Mutations in a minibinder against a MaoC-like domain-containing protein

Target, from a Pyrinomonadaceae bacterium: MPYAGDYSFADLQEGMECEREYHVNAAVYNAFLETFGDTSRIHVDDAYAKANGFKGRIMHGAILNGFLSQFIGLHFPGPLGLLLTCDIRYLKPCYLGDKLRLKAKITQKLESRKVVVLDVSFYNEDQKYVAAKCRVKVAVMLN

Starting minibinder, 63 residues: VRYRYRGRWYNEEEQRALARLRRLDPEGSEALLAKGEAGDDSPESNAEFYAAFEALRRKHANQ

Co-folded model of the target and the binder:
């Protein structure tokens, strides 16, 4: 398959934006549970989650970091990108079945280090709010 | 996935074409990008922009 979003550092400019959809489907949700064993009640017990003011069990925030890693490495900047730092704030919950829109913008291009700084948000299309915000530094390797 | 730069949206193929044009014809590309910024979100303005984009692509089709 062709590789999406394979950009050199020279191709990247401040103000460039990229968006991608991600789904909180059962495969992703269950894979995280199985792999990392985070069975905290808020993530697996709908009654417990409802008792704590949620609509039902909530997605692990760390799944967003997985989506972000995939986005950076495959799409924007793509395969030459190496994630250096991620400062993420988890603002509001995501639920199983939710559709998320990742929106990224290059806010700084650091020529000497070959680094781009991205502001990223995850907008929850189903719940109608911003679920998380990130600031990300990505080194762009020479090809 | 879709991209946005200086007021216009691009699919993957268009974004790669724009990156190539910016390398090959920096002045023509800047004029195009400025045109994109000057317009609005109307279908008419978008059509005018992408027509200009295609004209610039055709100018450099053999490069």
């Amino acid at each position: 398959m062709p590789y999406a979003g394979d950009y050199s550092f020279a191709d990247l400019q401040e103000g460039m934006e990229c968006e991608r959809e991600y789904h909180v489907n059962a495969a992703v949700y269950n894979a995280f549970l199985e792999t990392f064993g985070d069975t905290s009640r808020i993530h697996v017990d709908d009654a417990y989650a409802k008792a704590n003011g949620f609509k039902g069990r909530i997605m692990h925030g760390a799944i967003l970091n997985g989506f972000l890693s995939q986005f950076i490495g495959l799409h924007f900047p793509g395969p030459l990108g190496l994630l250096l730092t991620c400062d993420i704030r988890y603002l509001k919950p995501c639920y199983l079945g939710d559709k998320l829109r990742l929106k990224a913008k290059i806010t700084q291009k650091l020529e000497s280090r070959k680094v781009v700084v991205l502001d990223v948000s995850f907008y929850n299309e189903d719940q109608k709010y911003v679920a998380a915000k990130c600031r990300v530094k990505v080194a762009v390797m020479l090809n | 996935v879709r991209y946005r730069y200086r007021g216009r949206w691009y699919n993957e193929e268009e974004q790669r074409a724009l990156a190539r044009l910016r390398r090959l014809d920096p002045e023509g590309s800047e004029a195009l990008l400025a045109k994109g910024e000057a317009g609005d979100d109307s279908p008419e303005s978008n059509a005018e922009f992408y027509a200009a984009f295609e004209a610039l692509r055709r100018k450099h089709a053999n490069q």

The site comprised a target strand, G15 to R20, the preceding stretch from D6 to E14, and a loop bearing F76. The binder's first strand paired with the target strand through backbone hydrogen bonds from R2 to target E19 and from R4 to target E17. On the binder's first helix, Q15 rested against target Y7 and R22 against target Q13. All structures and binding effects here were computed, and no binder was made or assayed.

Each step mutated the parent sequence, meaning the best design up to that point. Residues belong to the binder unless assigned to the target.

Step 1. Y3L/R4F/Q15I/R22K ranked far lower than the starting design. Y3 had lain against target Y7, C18 and F76 and hydrogen-bonded to the backbone of target H75, while R4 had lain along target E17. The variant could not be placed reliably, so its contacts were unknown. Losing the tyrosine's ring and hydroxyl, or the positive charge beside a glutamate, may have contributed.

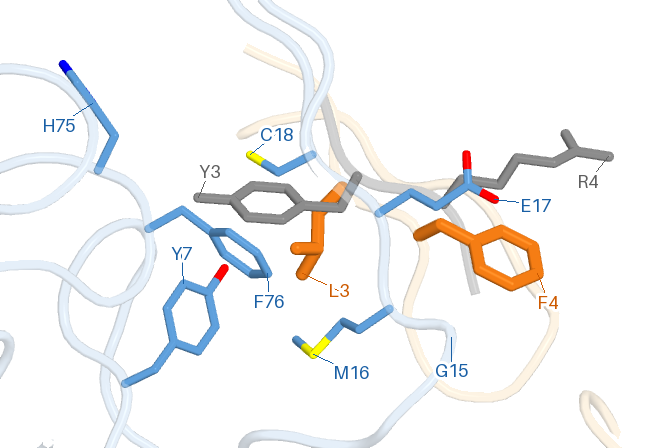
Y3L and R4F near target Y7, E17, C18, H75 and F76, with old side chains in gray, new ones in orange and target residues in blue. Here and below, any dashes link polar atoms that lie close in one sampled model; a bond that most other predictions lack is treated as absent in the text.

Step 2. With Y3L/Y5F/E12R, predicted binding was reduced. In the parent sequence, Y5 had covered target Q13, G15 and M16, and E12 had only grazed target Y7. The mutations removed the hydroxyls of both Y3 and Y5 and reversed a charge on the helix. No dependable complex emerged to show which change mattered.

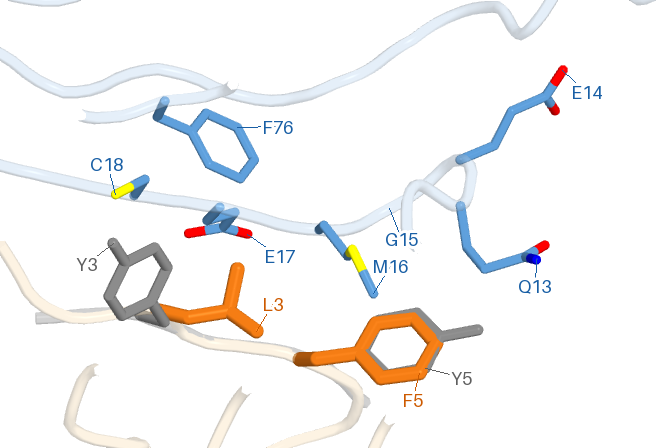
Y3L and Y5F beside target residues Q13 to C18 and F76.

Step 3. Y5W alone improved predicted binding and entered the parent sequence. The tryptophan, on the first strand, met the same target residues as the tyrosine: Q13, G15 and M16. Glycine leaves the backbone exposed, and the broader indole ring probably covered this flat patch more fully.

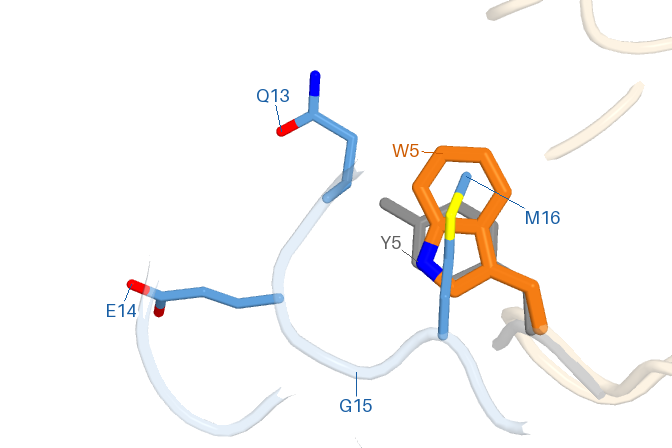
Y5W with target Q13, E14, G15 and M16.

Step 4. R2E/E12A/Q15I/R22Q was predicted to bind far worse. R2 had formed a salt bridge with target E19, and R22 had by now made a hydrogen bond to the backbone of target D11. E12 and Q15 had both bordered target Y7. The variant's position was uncertain, but setting one glutamate opposite another at position 2 was a plausible source of repulsion.

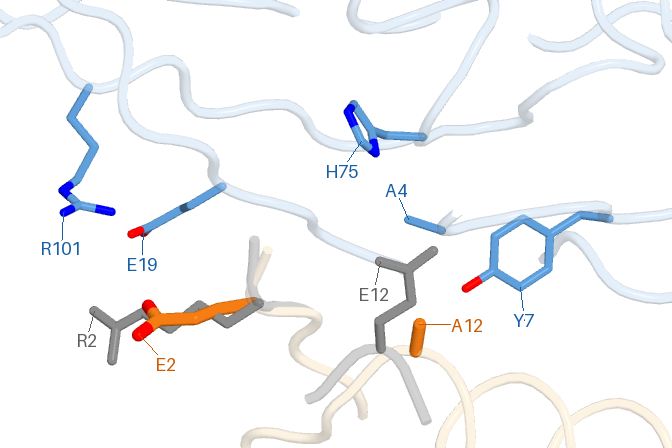
R2E and E12A with target A4, Y7, E19, H75 and R101.

Step 5. V1E/R4L/A19G/R22L ranked much worse. V1 had touched target R20, and A19 had sat against target Y7 and D11. No reliable binding mode was found. The arginines facing target E17 and D11 were both gone, and glycine may have loosened the helix, although these effects could not be separated.

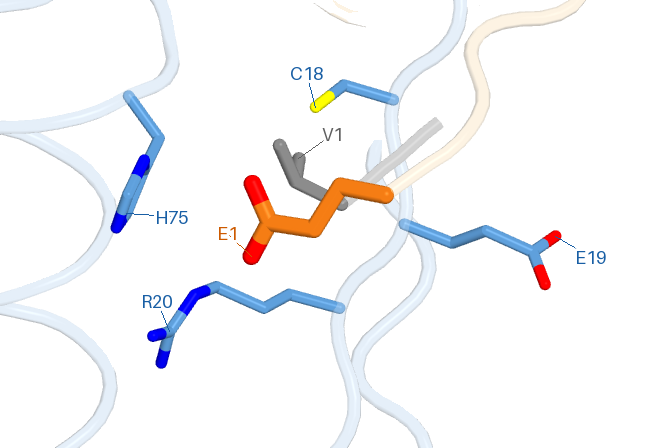
V1E, overlaid on the parent's pose, near target C18, E19, R20 and H75.

Step 6. R2M/R4N/W9V/R23M greatly reduced predicted binding. All four original residues had contacted target acids: R2 and the second-strand W9 at E19, R4 at E17, and R23 through a salt bridge at D11. The new contacts could not be established, but removing three positive charges probably suited this acidic surface poorly.

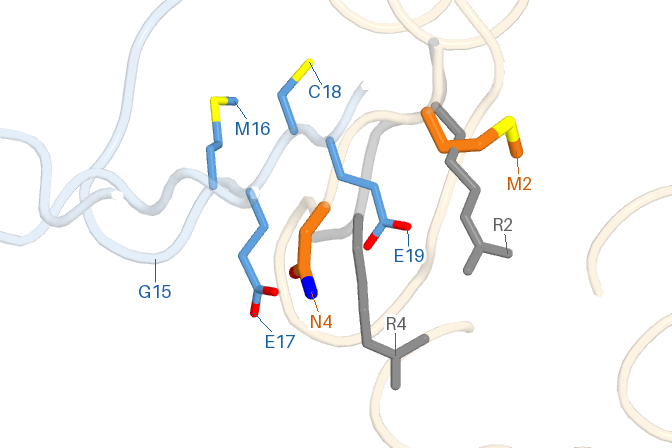
R2M and R4N, overlaid on the parent's pose, along target residues G15 to E19.

Step 7. Q15F/A19I/E44A greatly improved predicted binding, and all three mutations were carried forward. F15 kept the glutamine's contact with target Y7 and also reached target M16. I19 occupied the alanine's place against target Y7 and D11 with a larger nonpolar side chain. Position 44, on the third helix, had no consistent target contact before or after, and R22 lost its hydrogen bond to target D11. Fuller hydrophobic burial around target Y7 was the likeliest explanation, though no mutation was tried alone.

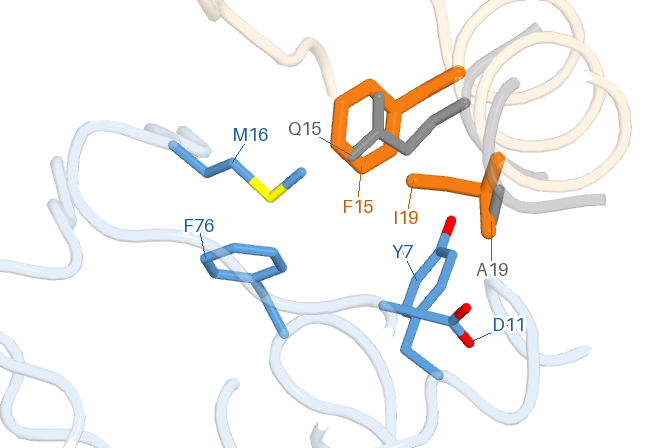
A19I and Q15F with target Y7, D11, M16 and F76.

Step 8. With Y3W/R16I/R23Y, the modelled interface deteriorated sharply. W3 retained contact with target C18 and F76 and added target Y7. However, I16 lost the arginine's hydrogen bond to the backbone of target A4 and only skimmed the target's Y3, G5 and Y7. Y23 replaced the salt bridge to target D11 with a hydrogen bond. These polar losses may have outweighed the added packing, or the tryptophan may itself have fitted poorly.

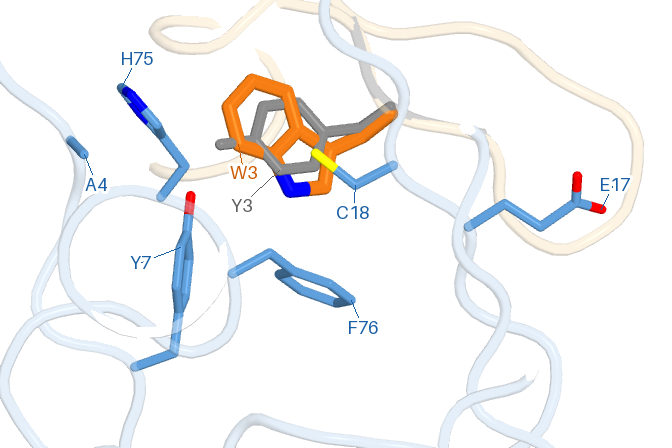
Y3W among target Y7, E17, C18, H75 and F76.

Step 9. V1A/W9Y/F15W/R16F ranked higher and became the parent sequence. W15 stayed against target Y7 and M16 and added a hydrogen bond to that tyrosine, which an indole NH can donate and a phenyl ring cannot. F16 exchanged the arginine's bond to target A4 for packing against target Y7. A1 only brushed target E19 and R20, and Y9 gave up the contact with target E19. Elsewhere, R4 gained a salt bridge to target E17, R22 regained its bond to target D11, and Y3 lost contact with target F76. The aromatic cluster around target Y7 may have helped, but its share was not isolated.

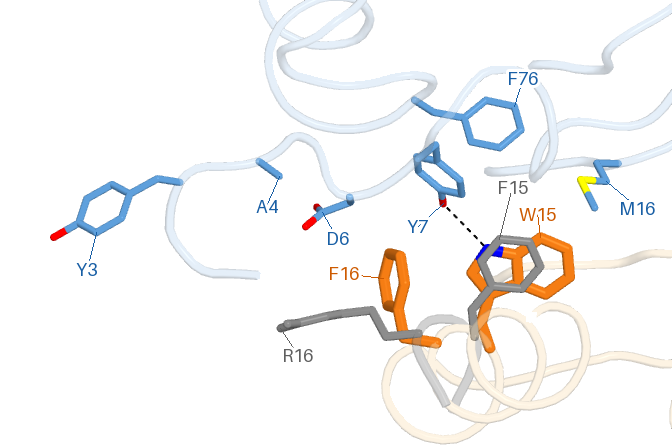
R16F and F15W with the target's Y3, A4, D6, Y7, M16 and F76.

Step 10. A1G/R4M/I19W ranked far lower. G1 remained at the fringe of the site. M4 preserved backbone pairing and packing with target E17 but could not form the salt bridge. W19 met target Y7 and D11 as isoleucine had, and Y3 recovered its contact with target F76. The lost charge pair and excess bulk at position 19 were both possible causes.

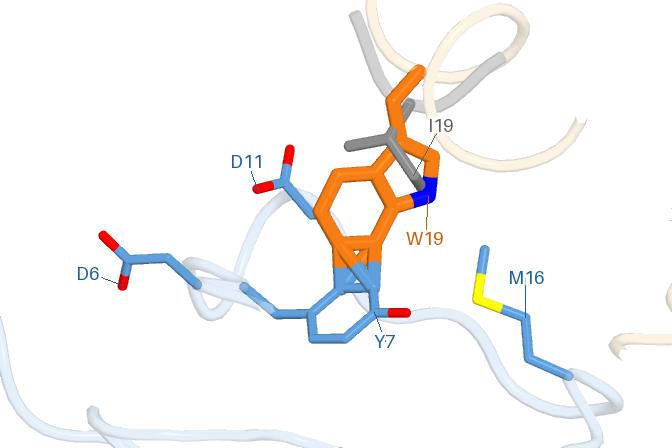
I19W beside target D6, Y7, D11 and M16.

Step 11. Predicted binding fell steeply with R2G/R22E/R23M. R2 had paired with target E19, R22 had bonded to the backbone of target D11, and R23 had engaged both that residue's carboxylate and the backbone of target D6. The variant had no trustworthy placement. Glycine may have made the strand too flexible, while the helix presented an acid in place of two arginines near the target's aspartates.

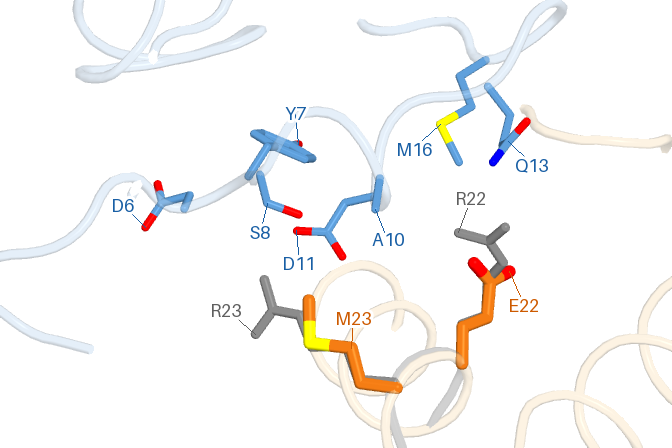
R23M and R22E, overlaid on the parent's pose, near target D6, S8, D11 and Q13.

Step 12. The single mutation R23F was predicted to bind much worse. Phenylalanine made no lasting target contact, forfeiting the salt bridge to target D11 and the hydrogen bond to target D6. I19 also came away from target Y7. This step isolated position 23 and suggested that the arginine held this end of the helix against the target.

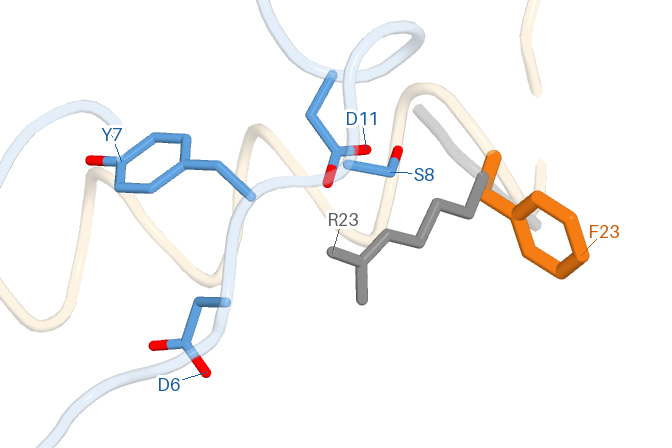
R23F with target D6, Y7, S8 and D11.

Step 13. Y3S on its own ranked far worse. The tyrosine had rested against target C18, whereas serine made only glancing contact with target E17 and C18. A hydroxyl alone was therefore no substitute. The ring probably filled space beside the paired strands and may also have supported the binder's fold.

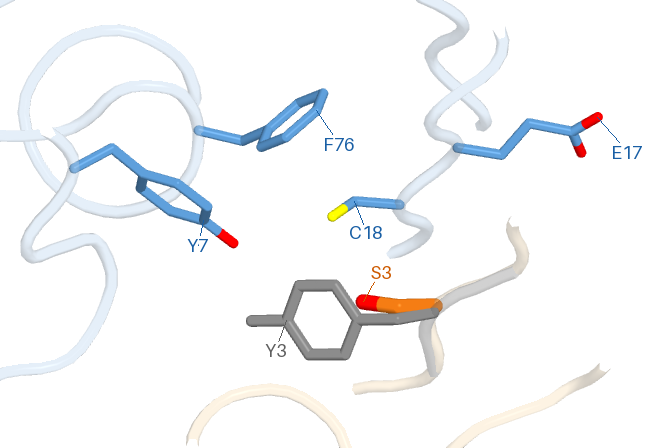
Y3S near target Y7, E17, C18 and F76.

Step 14. R4Q/F16M/R23Q caused a large deterioration in the modelled interface. Q4 kept backbone pairing and packing with target E17, and Q23 hydrogen-bonded to target D11, but both salt bridges disappeared. So did the bonds from positions 22 and 23 to the target backbone, and M16 scarcely reached target G5 and Y7. Neutral amides seemed poor replacements for the arginines, although losing the F16 ring may also have counted.

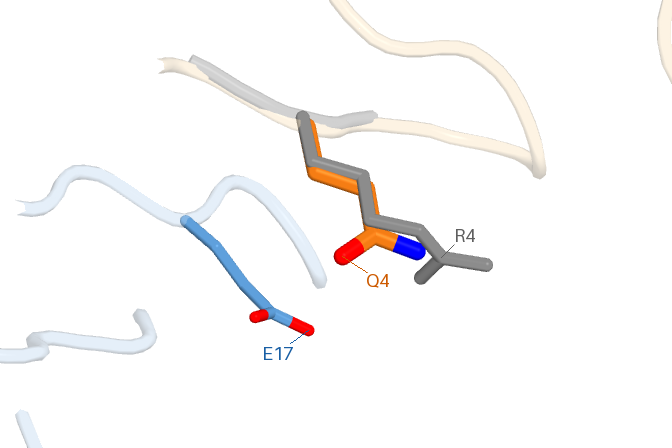
R4Q opposite target E17.

Step 15. For R2K/Y3Q/R23M, predicted binding was strongly reduced. The variant's contacts could not be assigned with confidence. Lysine conserved the charge near target E19, but the ring against target C18 and the arginine at target D11 were removed. Steps 12 and 13 pointed to those two losses as the more likely causes.

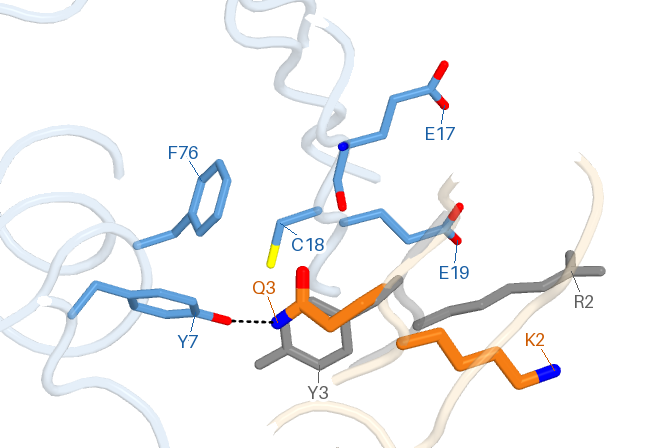
Y3Q and R2K with target Y7, E17, C18, E19 and F76.

Step 16. Y3N/R4N/F16V/R22P ranked much lower. The replaced residues had contacted target C18, E17, Y7 and D11, respectively, and no well-defined complex was obtained without them. Besides losing those side chains, the binder may have lost local structure, since asparagine is a poor strand former and proline disrupts helices.

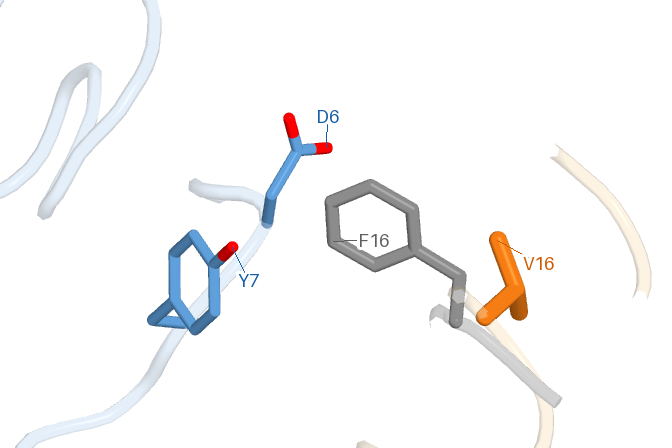
F16V, overlaid on the parent's pose, beside target D6 and Y7.

The best design came from step 9. It carried V1A/Y5W/W9Y/Q15W/R16F/A19I/E44A, ranked far higher than the starting design and had a confidently predicted interface.

Final sequence: ARYRWRGRYYNEEEWFALIRLRRLDPEGSEALLAKGEAGDDSPASNAEFYAAFEALRRKHANQ

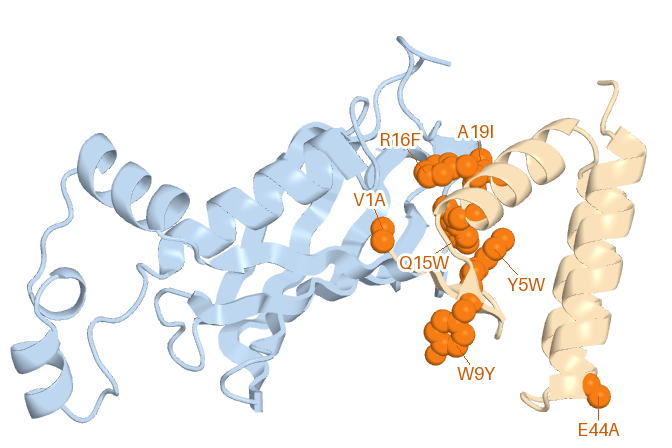
The whole final complex, with the target in pale blue, the binder in pale orange and side chains that differ from the start as orange spheres.

Overall, the predictions favored a binder strand paired with target E17 and E19 through positions 4 and 2, with arginine at both and a salt bridge from R4. That strand did best with tyrosine at position 3, against target C18, and tryptophan at position 5, which covered target Q13, G15 and M16 and in the final model hydrogen-bonded to the backbone of target E14. On the helix, the predictions favored W15, F16 and I19 as a hydrophobic group around target Y7, followed by R22 at the backbone of target D11 and R23 linking target D6 and D11. Positions 1, 9 and 44 made little or no contact in the final model.

Single mutations supported the choices of Y3, W5 and R23, while the other preferences rested on combined changes. The clearest things to avoid for predicted binding were a small polar residue at position 3 and an uncharged one at position 23. Combinations that removed the positive charge at position 2, 4 or 22, or put glycine or proline into the contacting helix, also consistently ranked far lower.